# Side-chain replacements in a minibinder against mS41

The target is small ribosomal subunit protein mS41 from Allomyces macrogynus.

Target sequence: MIPALRLGARQFSTSVAAAAQVARPVPPPKGDVKDVKSFLYQIGRNMEPLASKIPSWDAMFTMDTHALKSLGLNPRQRKYLLLWAERYRQGRELRVIKNSGKRK

Starting binder: SNPLVERALAFLERFASIANQPGLSRRTKRRARRIGRRTVRRFKRRARRMSPSIRKQIEDIIDDIDYFIMLLAL

This is the structural model for those sequences.
């Protein structure tokens, strides 16, 4: 660990260290999931319009919650996107996960 | 720096270490998620009394904890 970096980035060092320890490999697009827009369309919850904010397929799978917040995604959007990025990375097919009617 | 922020960062570091371990049992994951959610509620409650700057730092740490709670649910 680099002591000077940790000292100068204390409030970010744990977040950065924790995120850096989580591998986020970029899966290849498969089947009818061709790009960011089609990915966001298939997970539903009106996520497709966010495609204009996400720079690339690689970025969608490597950005953390803080990067997504800086792009203007609200907490519900960030959680849902990160959930699906990880599920897709694990080989799951995209679908809409229904929200049981409570606002979040 | 603020002691609440330091406690939250310390928890995040330990929690992330647990969540990143391969081969955790279903029981261990459930317990870890329960601990994580309870801890997030506690930090949110305590952060309400803090300055806006400190509250934002706590909220950012909570966002990281929530990510690892999600990983433990997969």

All structures and effects described here are computed predictions, and none has been confirmed by experiment.

## L9F/Q57M

Each candidate is built on and compared with the template, the best design so far, and succeeds it only on a predicted gain. Replacements always refer to the binder.

The first candidate alters L9 in helix 1 and Q57 in helix 3, neither in steady contact with the target. Predicted affinity is essentially unchanged. The new side chains also stay out of contact, although the pose shifts and binder L74 picks up target R87.

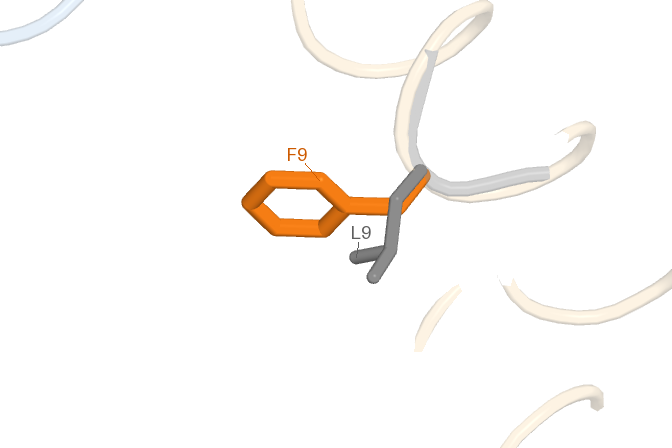
L9F, with the old binder laid onto the new pose and no target residue in range; close-ups show old side chains in gray, new ones in orange and target residues in blue. Dashes in these pictures mark polar contacts in a single prediction; the text counts only contacts that most of the models share.

## E6Q/L71S

E6 in helix 1 has no stable partner, while L71 in helix 3 packs against target E86. Predicted affinity falls sharply, and the binder cannot be placed reliably. Serine is probably too small and polar to cover the aliphatic part of E86, though E6Q may contribute.

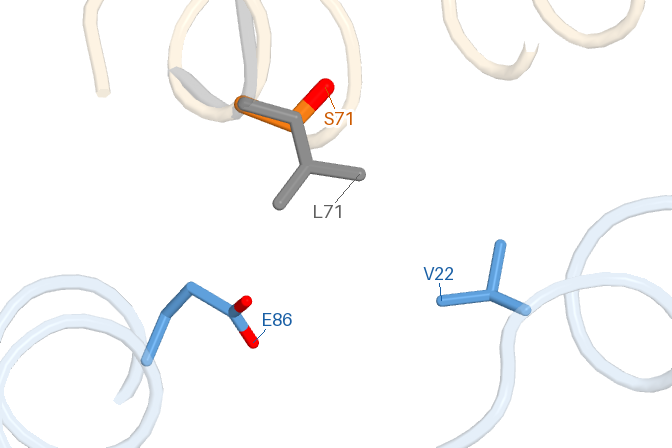
L71S overlaid on the template's pose, with target V22 and E86.

## S1E/L74Y

S1, at the N terminus, makes no lasting contact; L74, at the C terminus, rests against target E86. The result is a large predicted loss, with no dependable binding mode. A bulky aromatic ring may fit poorly here, but the added charge at position 1 is not tested separately.

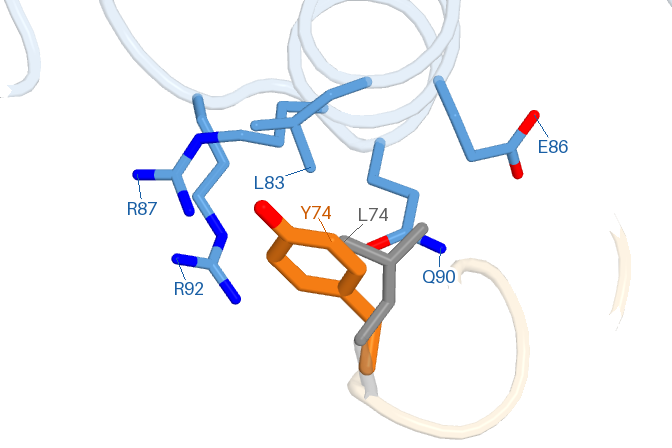
L74Y overlaid on the template's pose, with target L83, E86, R87, Q90 and R92.

## D64L/L74Y

D64 in helix 3 hydrogen-bonds to target H66 and packs against it. Here it becomes leucine, while tyrosine again replaces the leucine beside target E86. Predicted affinity is much lower and the pose is uncertain. Leucine cannot keep the side-chain hydrogen bond, but L74Y, shared with the previous candidate, could suffice to explain the loss.

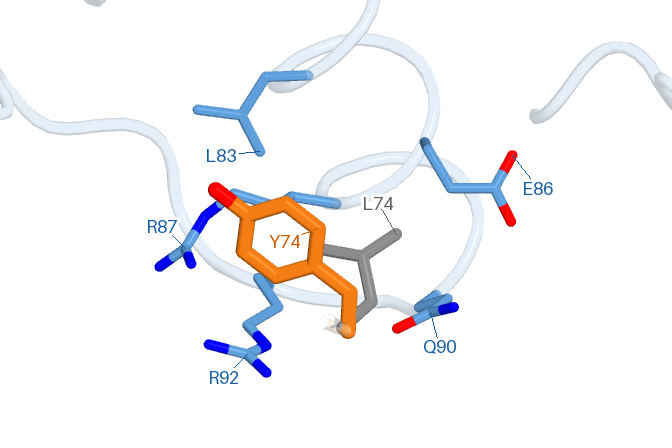
L74Y overlaid on the template's pose, near target L83, E86, R87 and Q90.

## E6D/D63Q

This candidate shortens the noncontacting E6 and neutralizes D63, a helix 3 residue that forms salt bridges with target K69 and R78. Predicted affinity falls steeply, leaving no reliable model of the complex. Glutamine can hydrogen-bond but lacks the charge to pair with these basic residues, making D63Q the likelier cause.

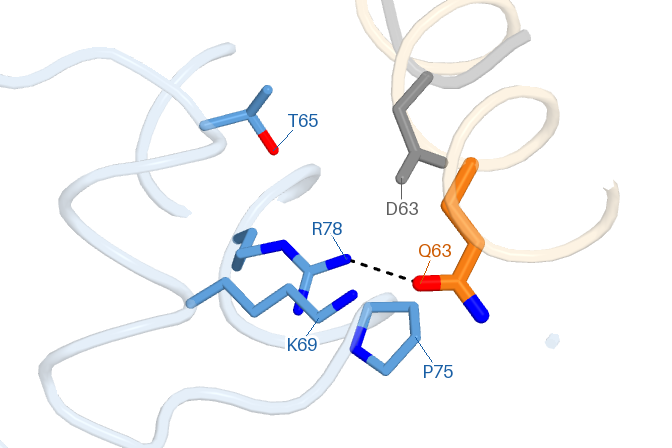
D63Q with target T65, K69, P75 and R78.

## D60T/M70N

Both positions lie in helix 3. D60 leans on target H66 and forms a salt bridge with K69, and M70 lies against target L82 and L83. The predicted loss is large, and no convincing pose emerges. Removing a charge pair and putting a polar amide against two leucines could each be responsible.

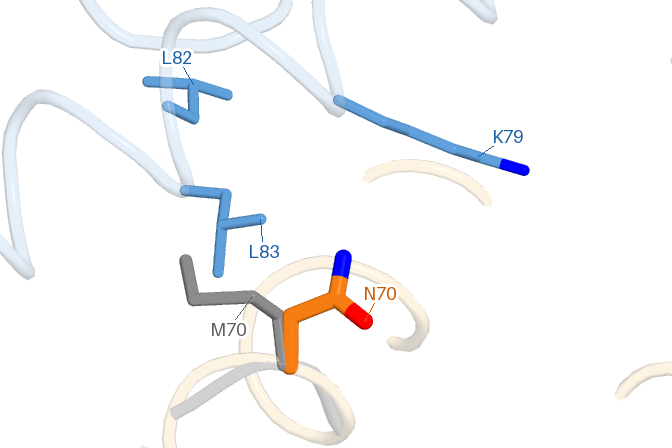
M70N overlaid on the template's pose, with target K79, L82 and L83.

## A16L/D64E

A16 in helix 1 has no persistent target contact, whereas D64 is hydrogen-bonded to target H66. Predicted affinity is far lower, and the binder's placement is unresolved. Glutamate keeps the charge but may reach too far for the same bond; alternatively, the larger leucine may disturb the binder's own packing.

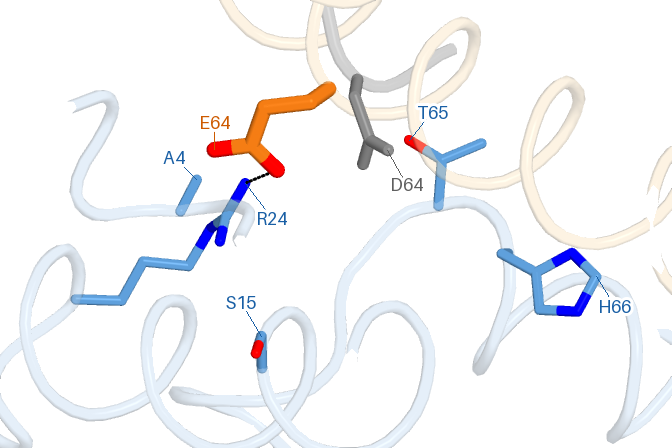
D64E with target residues including R24, T65 and H66.

## D64E/L74Y

Two earlier replacements are combined, at the aspartate facing target H66 and the leucine touching target E86. A large predicted loss follows, again without a trustworthy pose. Every candidate carrying L74Y has behaved this way, which casts suspicion on the tyrosine and reveals little about D64E.

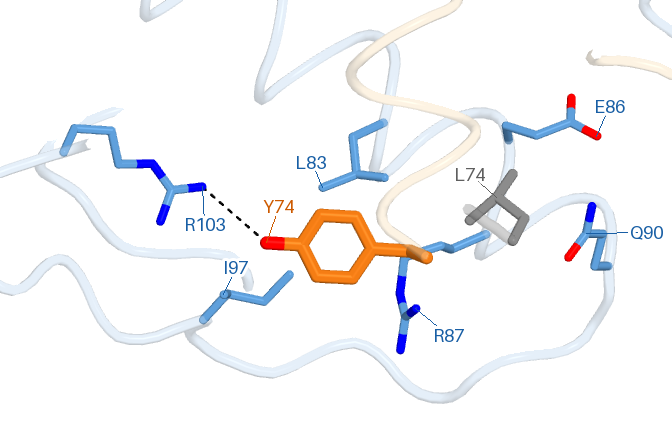
L74Y with target residues including L83, E86, R87 and Q90.

## L9A/N20Y

In helix 1, L9 lacks a steady partner and N20 only grazes target V22. Predicted affinity is lower. The pose shifts, and neither new residue holds a target contact. Alanine might weaken the binder's internal packing, or tyrosine might be awkward near V22, but the contacts do not settle the cause.

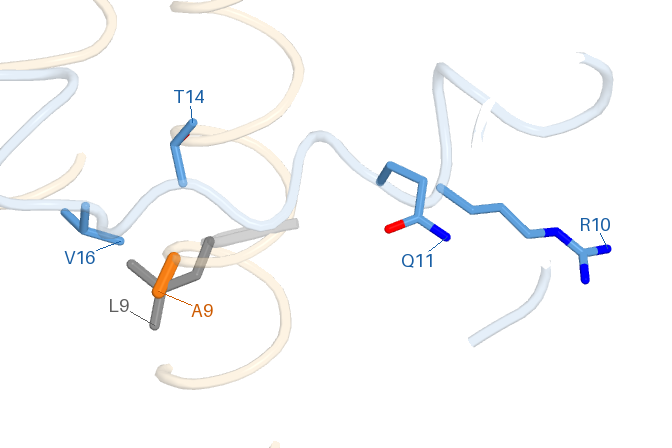
L9A with target R10, Q11, T14 and V16.

## S17A/N20Q

S17 in helix 1 has no regular contact, and nearby N20 brushes target V22. Predicted affinity rises, and this candidate becomes the template. A17 stays out of contact, Q20 lightly touches target Q21 and V22, and in the shifted pose binder L74 packs against target R87.

Alanine and glutamine both favor helices more than the residues they replace, so a steadier helix 1 is a plausible reason. The R87 contact alone seems insufficient, since it also appears with L9F/Q57M.

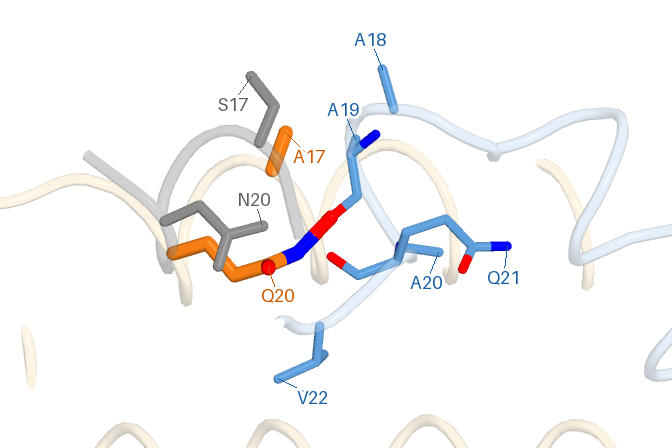
N20Q and S17A with target A18, A19, A20, Q21 and V22.

## K56V/D63S

K56 in helix 3 has no consistent partner, while D63 pairs with target K69 and R78. Predicted affinity drops heavily, and no pose is well supported. Like glutamine before it, serine removes the negative charge at position 63, the probable source of the loss.

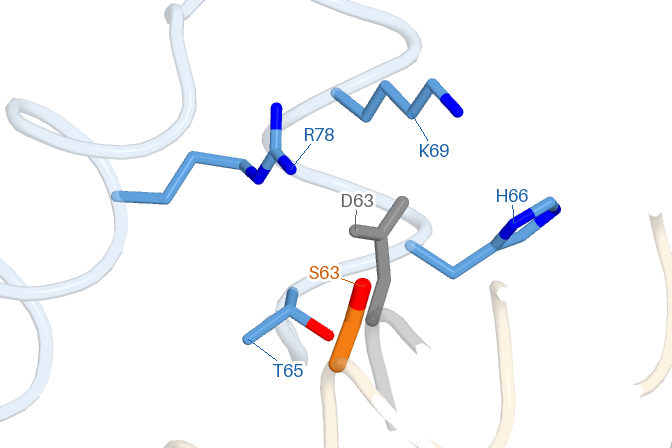
D63S with target T65, H66, K69 and R78.

## I54V/D63V

The noncontacting I54 in helix 3 is trimmed, and valine replaces the aspartate bridging target K69 and R78. Predicted affinity is again far lower, with the complex poorly defined. Three different neutral residues at position 63 now accompany large predicted losses, each with a different second replacement, which suggests that the carboxylate matters.

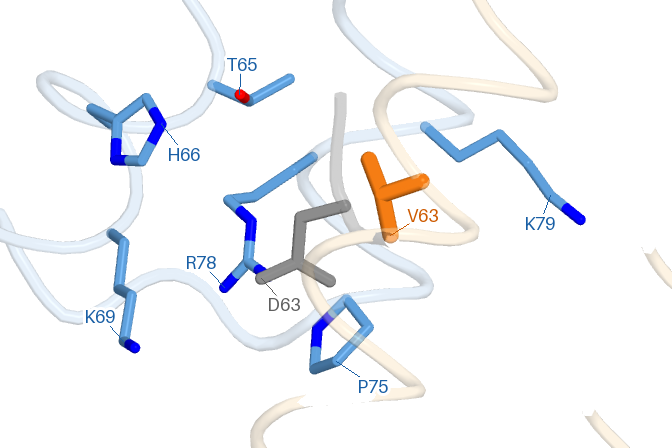
D63V with target residues including K69, R78 and K79.

## D64L/M70I

D64 contacts target H66, and M70 covers target L82 and L83. The pair of replacements brings a large predicted loss and no credible docking. Isoleucine is hydrophobic, but its branched, shorter chain may not reproduce methionine's flexible fit. The removal of D64's hydrogen bond confounds that reading.

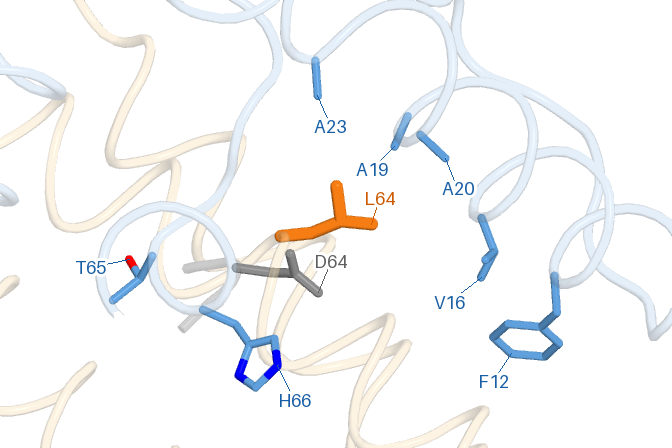
D64L with target residues including V16, A20, T65 and H66.

## F68Y/M70A

F68 in helix 3 sits against target V22, and M70 against target L82 and L83. Predicted affinity falls a long way, and the binder finds no clear position. Alanine would leave the two leucines largely uncovered, although the hydroxyl added at position 68 may also be unfavorable.

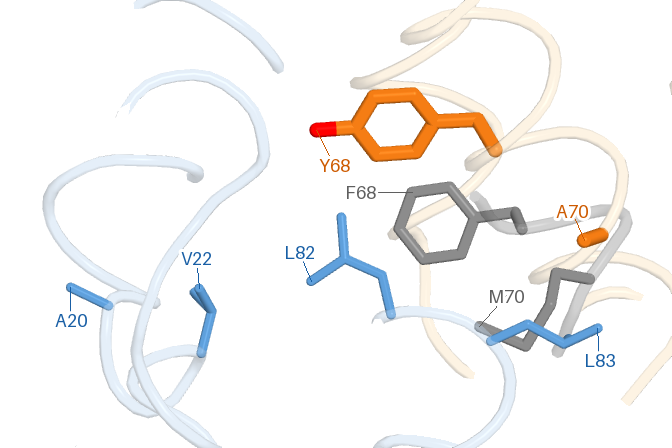
M70A and F68Y with target A20, V22, L82 and L83.

## L9R/L71Q

In this template L9 skims target F12 and V16, while L71 packs against target E86. Predicted affinity is much lower. The binder adopts a different pose, in which R9 has no steady contact and Q71 just reaches target R76. As with serine, a polar residue at position 71 probably gives up useful packing; arginine may additionally be repelled by this basic target.

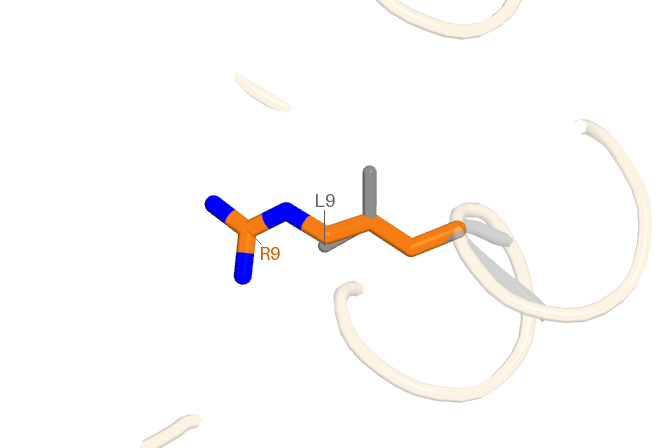
L9R, with the old binder laid onto the new pose and no target residue in range.

## F15I/K56E

Neither F15 in helix 1 nor K56 in helix 3 holds a steady target contact. The predicted gain is large, and this candidate becomes the template. I15 and E56 also lack such contacts, but the pose shifts: binder D63 now packs against target T65 and loses its salt bridge to K69, and binder Y67 packs against target R24.

The effect appears indirect. Reversing the charge at position 56 may suit the positively charged target, and isoleucine may adjust how the binder's helices pack. Their contributions cannot be separated.

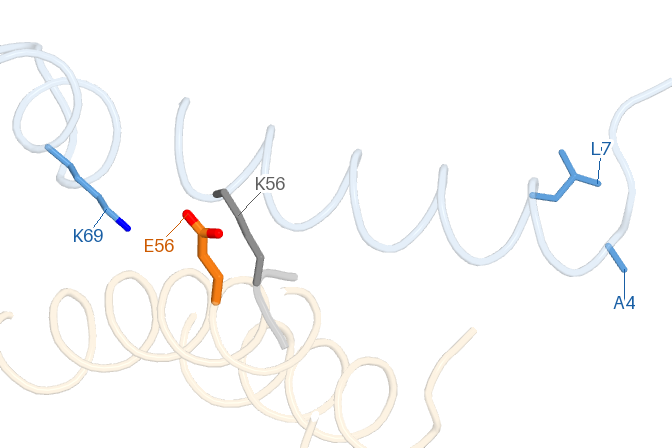
K56E with target A4, L7 and K69.

## D66L/F68V

Binder D66 packs against target K79 and forms a salt bridge with it, while F68 meets target V22. Predicted affinity falls markedly. Both new residues lose steady contact in a shifted pose, and a new contact between binder L9 and target R10 does not compensate. Leucine cannot pair with lysine's charge, and valine is probably too short to reach V22.

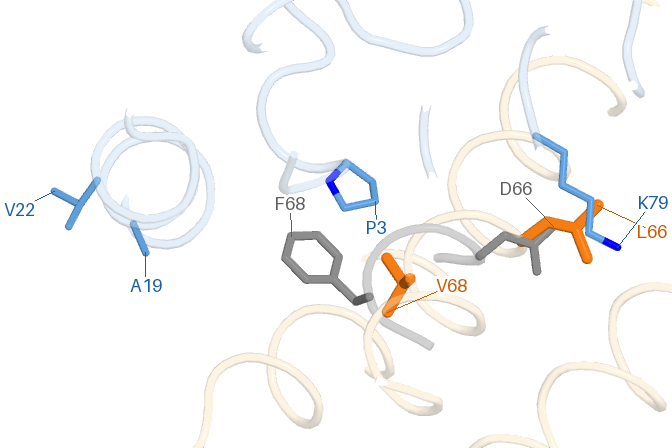
F68V and D66L with target P3, A19, V22 and K79.

## L9T/D64L

L9 lightly touches target F12 and V16, and D64 hydrogen-bonds to target H66. Predicted affinity holds about level, so the template is retained. T9 packs against target V16 and L64 against target A20 and H66. Binder E13 gains a hydrogen bond to target S15, and binder D60 a backbone hydrogen bond to H66.

These contacts may offset the lost bond. The earlier predicted losses with D64L may therefore reflect its companion replacements or the earlier templates.

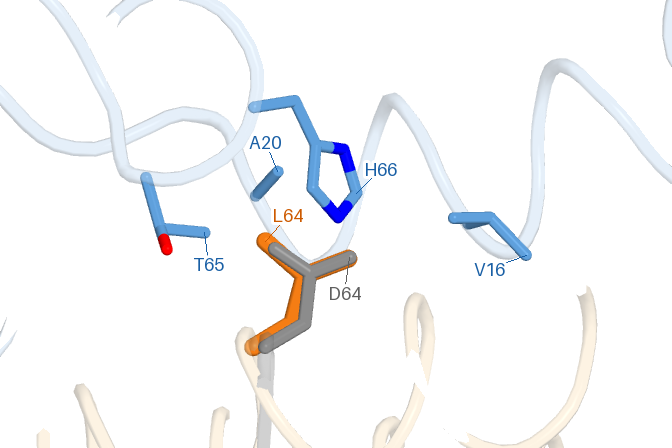
D64L with target V16, A20, T65 and H66.

## A10M/L74T

A10 in helix 1 has no stable contact, whereas L74 now lies against target L83, E86 and R87. Predicted affinity barely changes, and the template stands. M10 gains no partner, T74 keeps only E86, and binder D63 loses its contact with target T65. The terminal position seems to accommodate a small residue more readily than tyrosine.

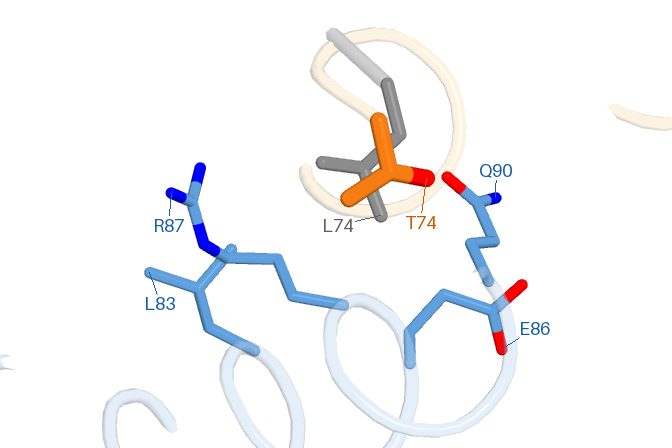
L74T with target L83, E86, R87 and Q90.

## The final design and the target's preferences

The best design carries F15I/S17A/N20Q/K56E. Its predicted affinity is far higher than that of the starting binder, and its interface is modelled with confidence.

Final binder: SNPLVERALAFLERIAAIAQQPGLSRRTKRRARRIGRRTVRRFKRRARRMSPSIREQIEDIIDDIDYFIMLLAL

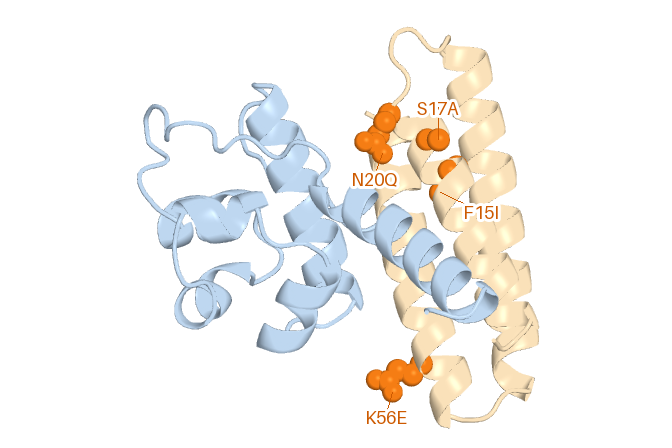
The final complex, with the target in pale blue, the binder in pale orange and side chains that differ from the start as orange spheres.

Binder helix 3 and the terminal residue carry the interface. Because replacements come in pairs, preferences at single positions remain inferences. The predictions favor acidic side chains facing the target's basic residues: D60 for K69, D66 for K79 and, best supported, D63 for R78. Binder D64 hydrogen-bonds to target H66, though leucine is tolerated there alongside L9T in the final template.

Further along, the predictions favor large, mainly nonpolar side chains: binder Y67 against target R24 and L82, F68 against V22, M70 against L82, L83 and E86, and L71 against E86. Position 74 accepts leucine or threonine.

They disfavor neutralizing the aspartates at 60, 63 and 66, shrinking F68, exchanging M70 for shorter or branched residues, making position 71 polar and placing tyrosine at 74. Both predicted gains come from outside the main contacts, so the favored approach is to preserve this face while adjusting helix stability and charge around it.